Student: The target is a bacterial integron gene cassette protein, and the site mixes greasy strands with loops bearing acidic groups. How can a nanobody cover one without burying the other's charges unpaired?

Target sequence: MITKIKAPVSVISVYDHKKRVFRPSAVIWEGRRYKIVKLGYHHAFRTGKTFFHVFSAASETVYFKLVLNTDNLSWEVEEISDGQAD

Starting nanobody, numbered sequentially: EVQLVESGGGLVQAGGSLRLFCAASGFTVSSYGMAWLRQAPGKRREWVALILRAGNTFYADSVKDRFTISRDNAKNTVSLQMNSLKPEDTAIYFCARQAGFKFDLWGQGTQVTVSS

Backbone model:
Amino acid sequence: MITKIKAPVSVISVYDHKKRVFRPSAVIWEGRRYKIVKLGYHHAFRTGKTFFHVFSAASETVYFKLVLNTDNLSWEVEEISDGQAD
Amino acid sequence: EVQLVESGGGLVQAGGSLRLFCAASGFTVSSYGMAWLRQAPGKRREWVALILRAGNTFYADSVKDRFTISRDNAKNTVSLQMNSLKPEDTAIYFCARQAGFKFDLWGQGTQVTVSS
């Protein structure tokens, strides 16, 4: 069984114009700030007219799968864990 | 040998409170992420609350500020304090253990019914 969270979150992001790199740098959820210390796989997909970007992002204690909706620039957390795999 | 057993469900009036308990055996709750999920009749199972190994807690928007997940490492239990209950909270509530992004162990569930 797969259960996705799909919770709206605030994300601090950075665009480095010299390197042309965009990335999430922190997630703020329920009043707590999670600094992103490692980025994993990034991909994009389209549903209808809307493009979404998925970022696998790790803080020191929490792993996030973040989804950016490019139409309204909103962020959701799709999945959350502490990074332990079976 | 490894199992989760939920308790504390029942019938309660809207606006009331309940506390659910999840007792773990065969493993230590503090070594895993632990979650509560629920399933209402005719609906898909949905996530309610999560507590990670480091103690970070996360809640679905629908229960935010009303429900509190907590862990008692001495008793090897996870609990869900449910306040300001609404008829929409009526469901079977499941305790689950998280490994990675997956829930790999589930309890049998406990029924919560909120009457108006």

Tutor: Each step edits the binder and is compared with the baseline, the best design so far. All structures and effects come from computer predictions, not measurements.

Student: In CDR2, L52 rests on target V62, S81 and D82, while R53 salt-bridges D82. What does L52Y+R53S do to binding?

Tutor: It impairs predicted binding. No reliable pose emerges; losing the charge pair or crowding position 52 could be responsible.

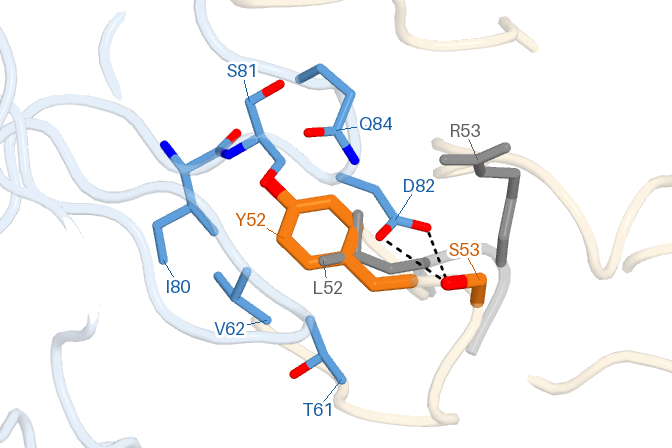
L52Y+R53S near target V62 and D82, with old side chains gray, new ones orange and target residues blue. Each close-up shows one of several predicted models, with close polar atoms joined by dashes; a bond that most other predictions lack is treated as absent in the text.

Student: R53 pairs with target D82, and F103 in CDR3 grazes target T3. What follows from R53G+F103I?

Tutor: Probably much weaker engagement. Placement becomes uncertain. Glycine cannot replace the salt bridge, though F103I may contribute.

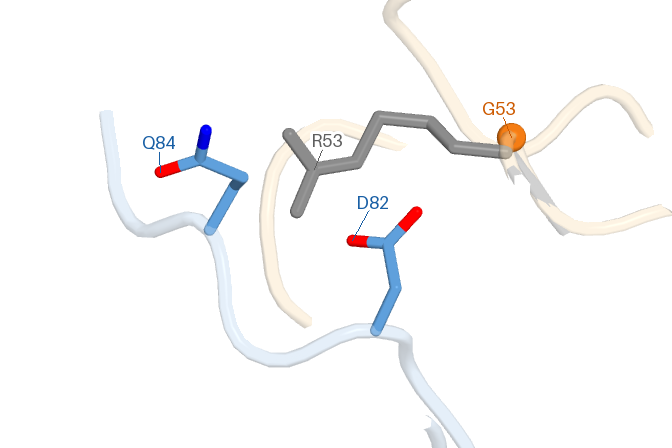
R53G overlaid on the baseline pose, beside target D82 and Q84.

Student: L52 lies against target V62, and Y59 brushes target W29 and E30. Does L52W+Y59L enhance binding?

Tutor: No, predicted binding is greatly diminished. The pose is unresolved, perhaps because tryptophan is too bulky at 52.

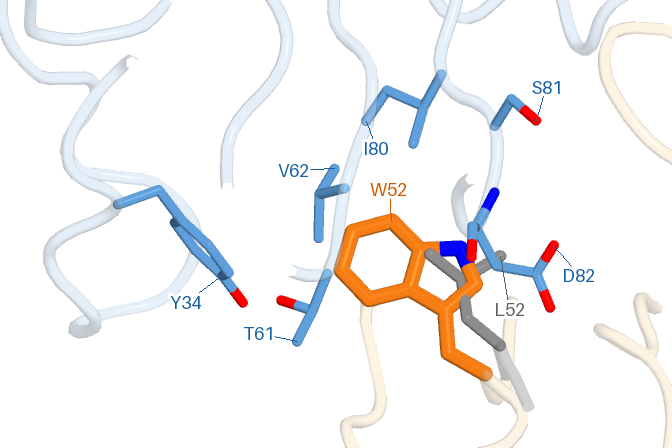
L52W near target V62, S81 and D82.

Student: N56 touches target V62, and F101 covers target Y63, K65 and E79 to S81. Explain the effect of N56E+F101L.

Tutor: It severely impairs modelled binding. No dependable complex forms. An added acid may suit this acidic site poorly, but both edits are suspects.

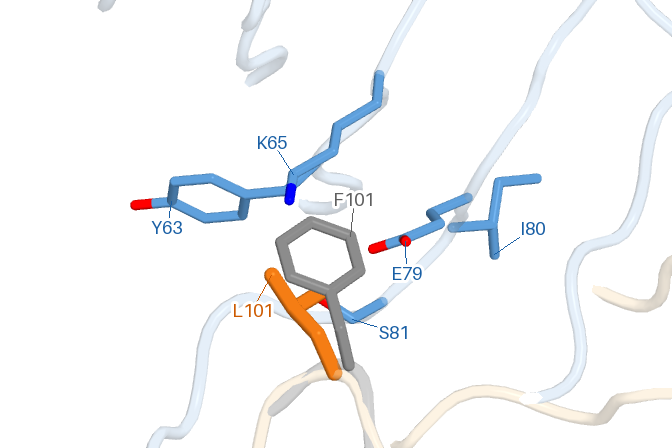
F101L overlaid on the baseline pose, beside target Y63, E79 and I80.

Student: F58 nestles among target W29, Y34, V62 and I80, while Y59 skims W29 and E30. Predict the consequence of F58M+Y59K.

Tutor: Probably weaker engagement. The model cannot place it reliably. Flexible methionine may fill that hydrophobic patch less well than a ring.

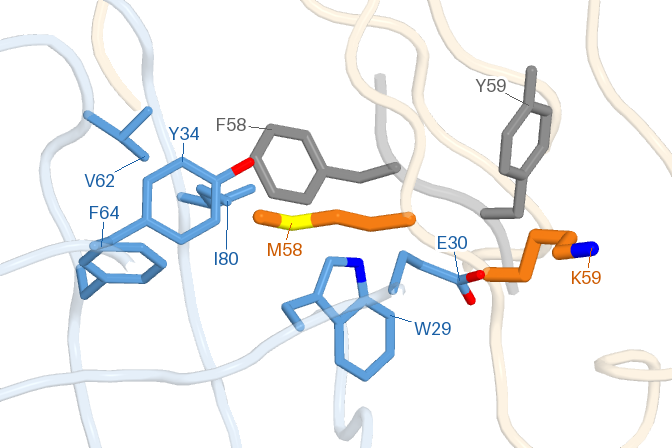
F58M+Y59K near target W29, E30 and Y34.

Student: D104 in CDR3 has no lasting target contact. Is binding enhanced by D104G?

Tutor: No, it is predicted to be essentially unaltered. Glycine makes no steady contact either, though binder R53 gains a hydrogen bond to target Q84. The starting design remains the baseline.

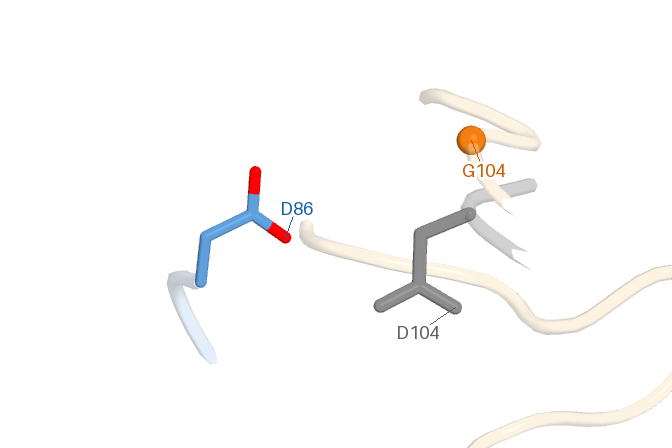
D104G with target D86.

Student: R53 pairs with target D82, and Y59 brushes target W29. What does R53Y+Y59N do?

Tutor: It sharply impairs predicted binding. No convincing pose remains, plausibly because tyrosine offers D82 no positive charge.

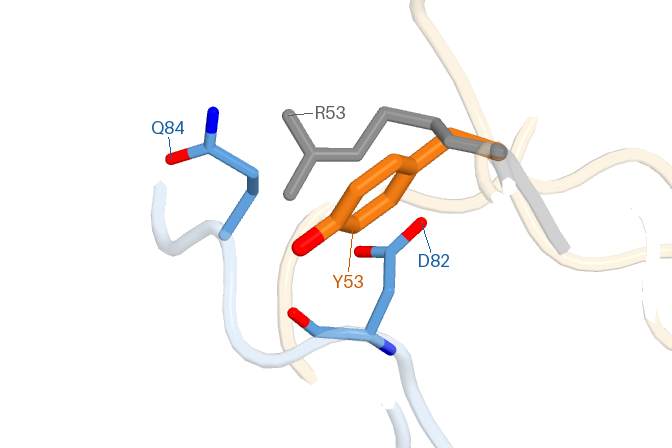
R53Y overlaid on the baseline pose, beside target D82 and Q84.

Student: G55 just reaches target R32, and R53 holds target D82. What would R53M+G55R mean for engagement?

Tutor: Probably a large loss. With the pose uncertain, I can only infer that an arginine at 55 is no substitute, and might repel target R32.

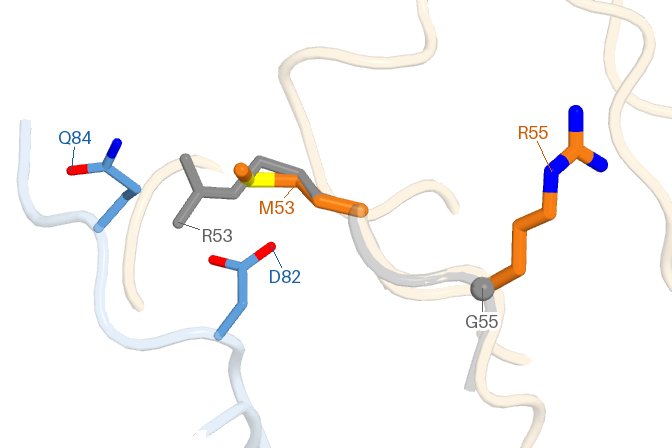
R53M+G55R overlaid on the baseline pose, with target D82 and Q84.

Student: Y59 only skims target W29 and E30. Does Y59W enhance binding?

Tutor: Yes, predicted binding is enhanced, making this the baseline. Tryptophan packs against both, its broader ring probably closing a gap. Binder F58 also reaches target F64, and K64 salt-bridges target E30, although A54 and N56 lose packing.

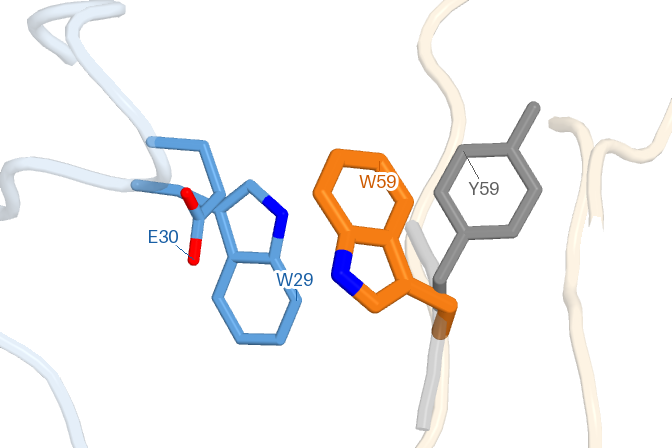
Y59W beside target W29 and E30.

Student: F58 now contacts target W29, Y34, V62, F64 and I80. Explain what F58P does.

Tutor: It drastically impairs computed binding. No trustworthy pose survives. Proline removes the aromatic ring and may also distort the strand.

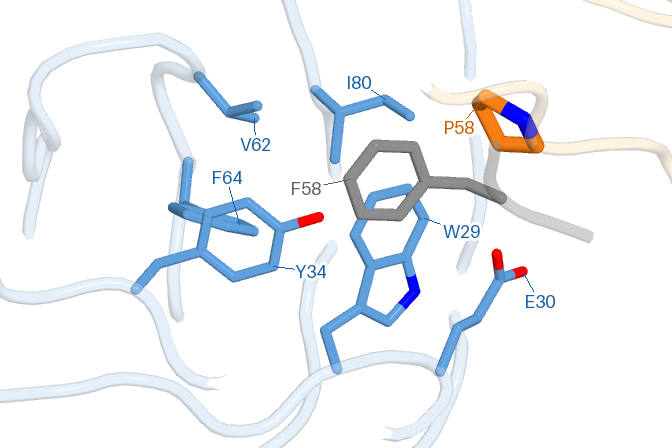
F58P near target W29, Y34, F64 and I80.

Student: G33 in CDR1 grazes target D82, and F101 covers target Y63 and E79 to S81. Predict the result of G33K+F101Y.

Tutor: Probably weaker engagement. Lysine hydrogen-bonds to target S81 and the I80 backbone, but the pose shifts. Y101 keeps only E79, binder L50 leaves I80, and binder D61 nears the like-charged target E30. The new bonds apparently cannot repay that.

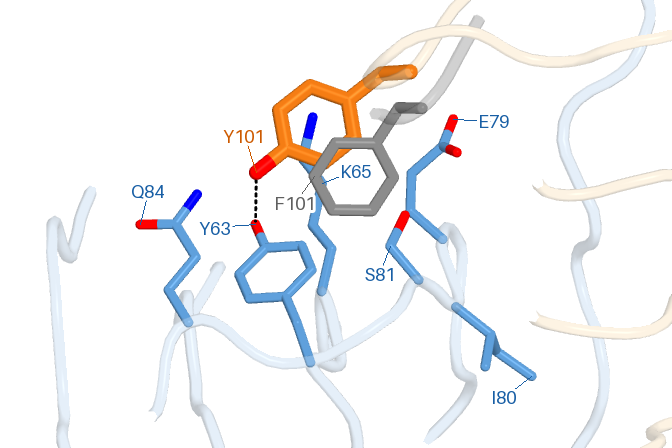
F101Y near target Y63, E79 and S81.

Student: L50 touches target I80, and N56 hydrogen-bonds to target Y34. Is L50F+N56Y an enhancement?

Tutor: No, modelled binding falls steeply. The placement is unreliable; either ring may crowd the interface.

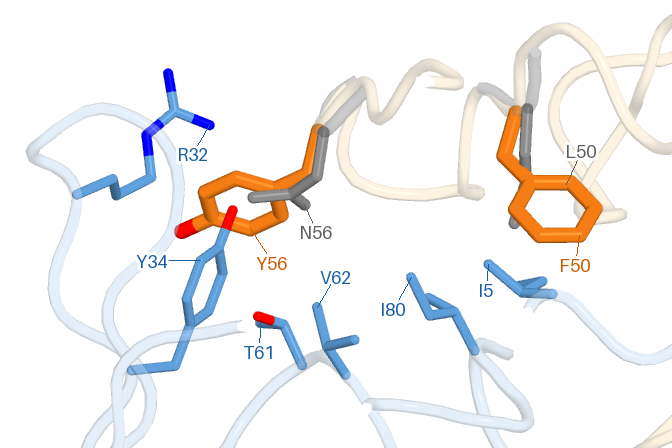
L50F+N56Y near target Y34, V62 and I80.

Student: Q98 in CDR3 hydrogen-bonds to the target's I80 backbone and touches S81, while F101 covers Y63 and E79 to S81. What does Q98L+F101Y do?

Tutor: It enhances predicted binding and becomes the baseline. Both new residues rest on target S81, Y101 also on Y63, while binder N56 trades its bond to Y34 for one to T61. CDR2 may sit better, but the contacts don't clearly explain the gain.

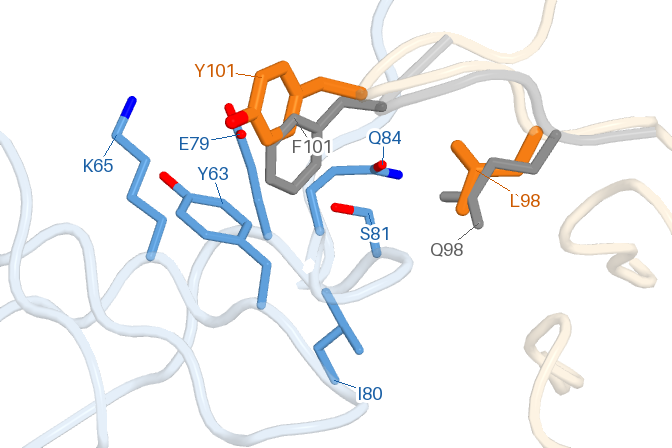
Q98L+F101Y near target Y63, I80 and S81.

Student: R53 pairs with target D82, and W59 lies on target W29, E30 and R32. What do you expect from R53Q+W59Q?

Tutor: Probably far weaker engagement. No credible pose appears. The glutamines supply neither the charge nor the broad ring, and either loss could matter.

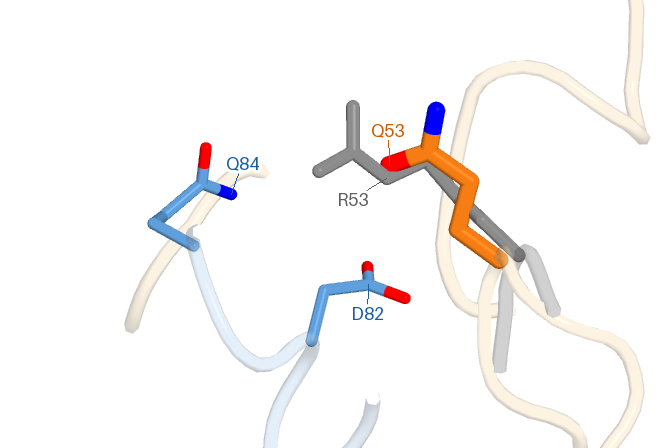
R53Q overlaid on the baseline pose, beside target D82 and Q84.

Student: L50 contacts target I80, and Y101 contacts target Y63 and S81. Does L50Q+Y101S enhance binding?

Tutor: No, the prediction is essentially unaltered, so the baseline stays. Glutamine hydrogen-bonds to the I80 backbone and serine to target E79, perhaps offsetting lost packing.

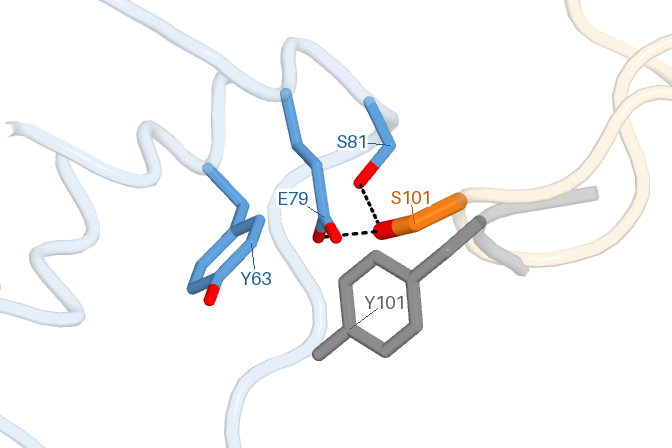
Y101S near target Y63, E79 and S81.

Student: W59 covers target W29, E30 and R32, and Y101 touches target Y63 and S81. Explain the effect of W59Y+Y101F.

Tutor: It greatly impairs predicted binding. F101 regains its broad contacts, but Y59 offers only a backbone hydrogen bond to E30, and binder N56 leaves target T61 and V62. Lost tryptophan packing is a plausible cause, consistent with Y59W alone.

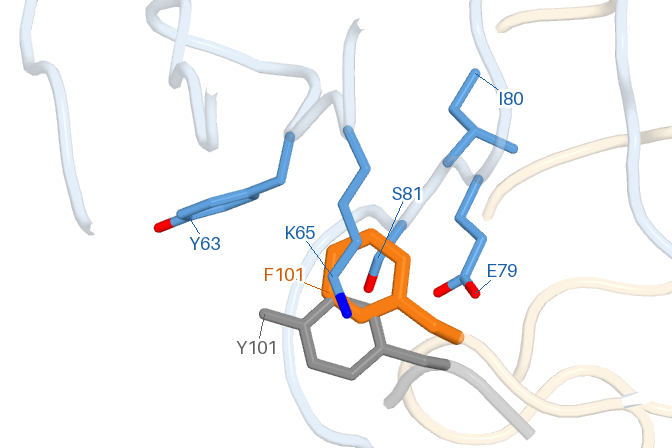
Y101F near target Y63, K65 and I80.

Student: Y101 rests on target Y63 and S81, and K102 on target I2. Predict the consequence of Y101K+K102R.

Tutor: Probably stronger engagement, and this becomes the baseline. K101 packs against target Y63 and G83, hydrogen-bonds to the Q84 backbone and salt-bridges D86, while R102 keeps I2. The charge pair is a likely reason, though neither edit is isolated.

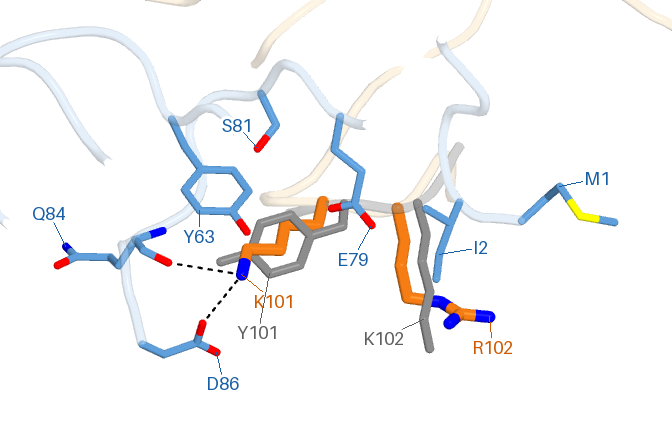
Y101K+K102R near target I2, Y63, Q84 and D86.

Student: F58 fills the patch around target W29, and K101 pairs with target D86. Is binding enhanced by F58Y+K101F?

Tutor: No, it is predicted to be much diminished. The pose is undetermined. Phenylalanine forfeits the salt bridge, and tyrosine's hydroxyl may fit the greasy patch badly.

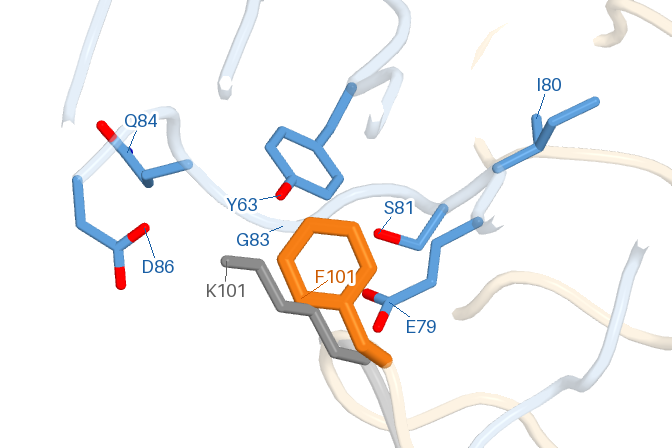
K101F overlaid on the baseline pose, beside target Y63, Q84 and D86.

Student: R53 holds target D82, and N56 contacts target T61 and V62. What does R53F+N56Y do?

Tutor: It heavily impairs modelled binding. No firm pose emerges, perhaps because the rings replace well-matched charged and polar groups.

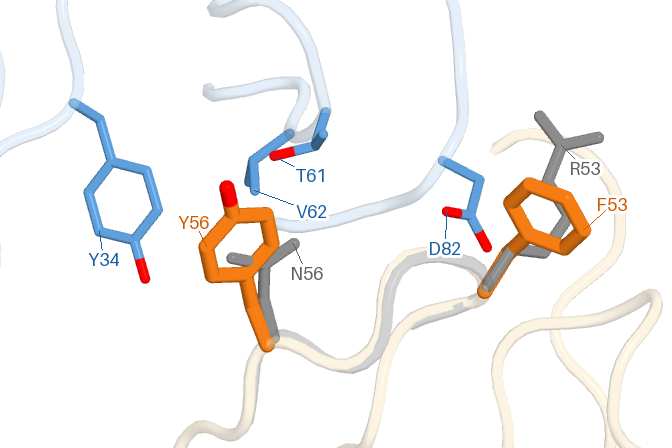
R53F+N56Y overlaid on the baseline pose, beside target T61, V62 and D82.

Student: Which design is best overall?

Tutor: The one carrying Y59W+Q98L+F101K+K102R. Its predicted binding is far better than the start's, though the interface is only moderately certain.

Final sequence: EVQLVESGGGLVQAGGSLRLFCAASGFTVSSYGMAWLRQAPGKRREWVALILRAGNTFWADSVKDRFTISRDNAKNTVSLQMNSLKPEDTAIYFCARLAGKRFDLWGQGTQVTVSS

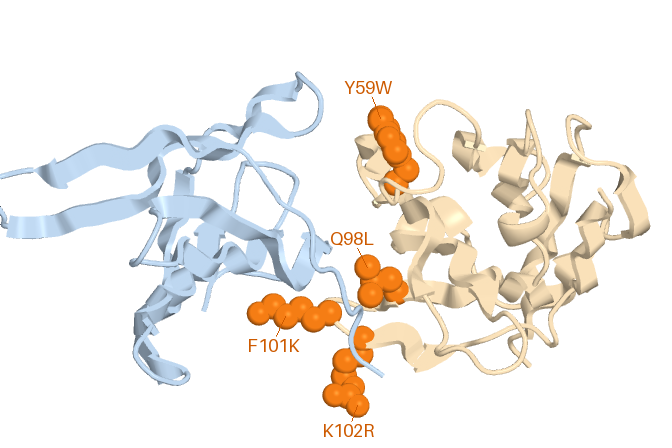
The final complex, target pale blue and binder pale orange, with side chains changed from the start as orange spheres.

Student: What does this target want from a binder?

Tutor: The predictions favor an aromatic core flanked by positive charges. Keep binder F58 against target W29, Y34, V62, F64 and I80, with broad W59 over W29, E30 and R32. Offer R53 to target D82 and K101 to target D86, although position 101 tolerates other side chains. Leucines suit 52 and 98, beside target S81, and compact, polar N56 suits target T61.

Avoid proline at 58, large rings at 50, 52 or 56, and losing the charge at 53. Apart from proline, those warnings rest on paired edits, so the blame on any one position is an inference.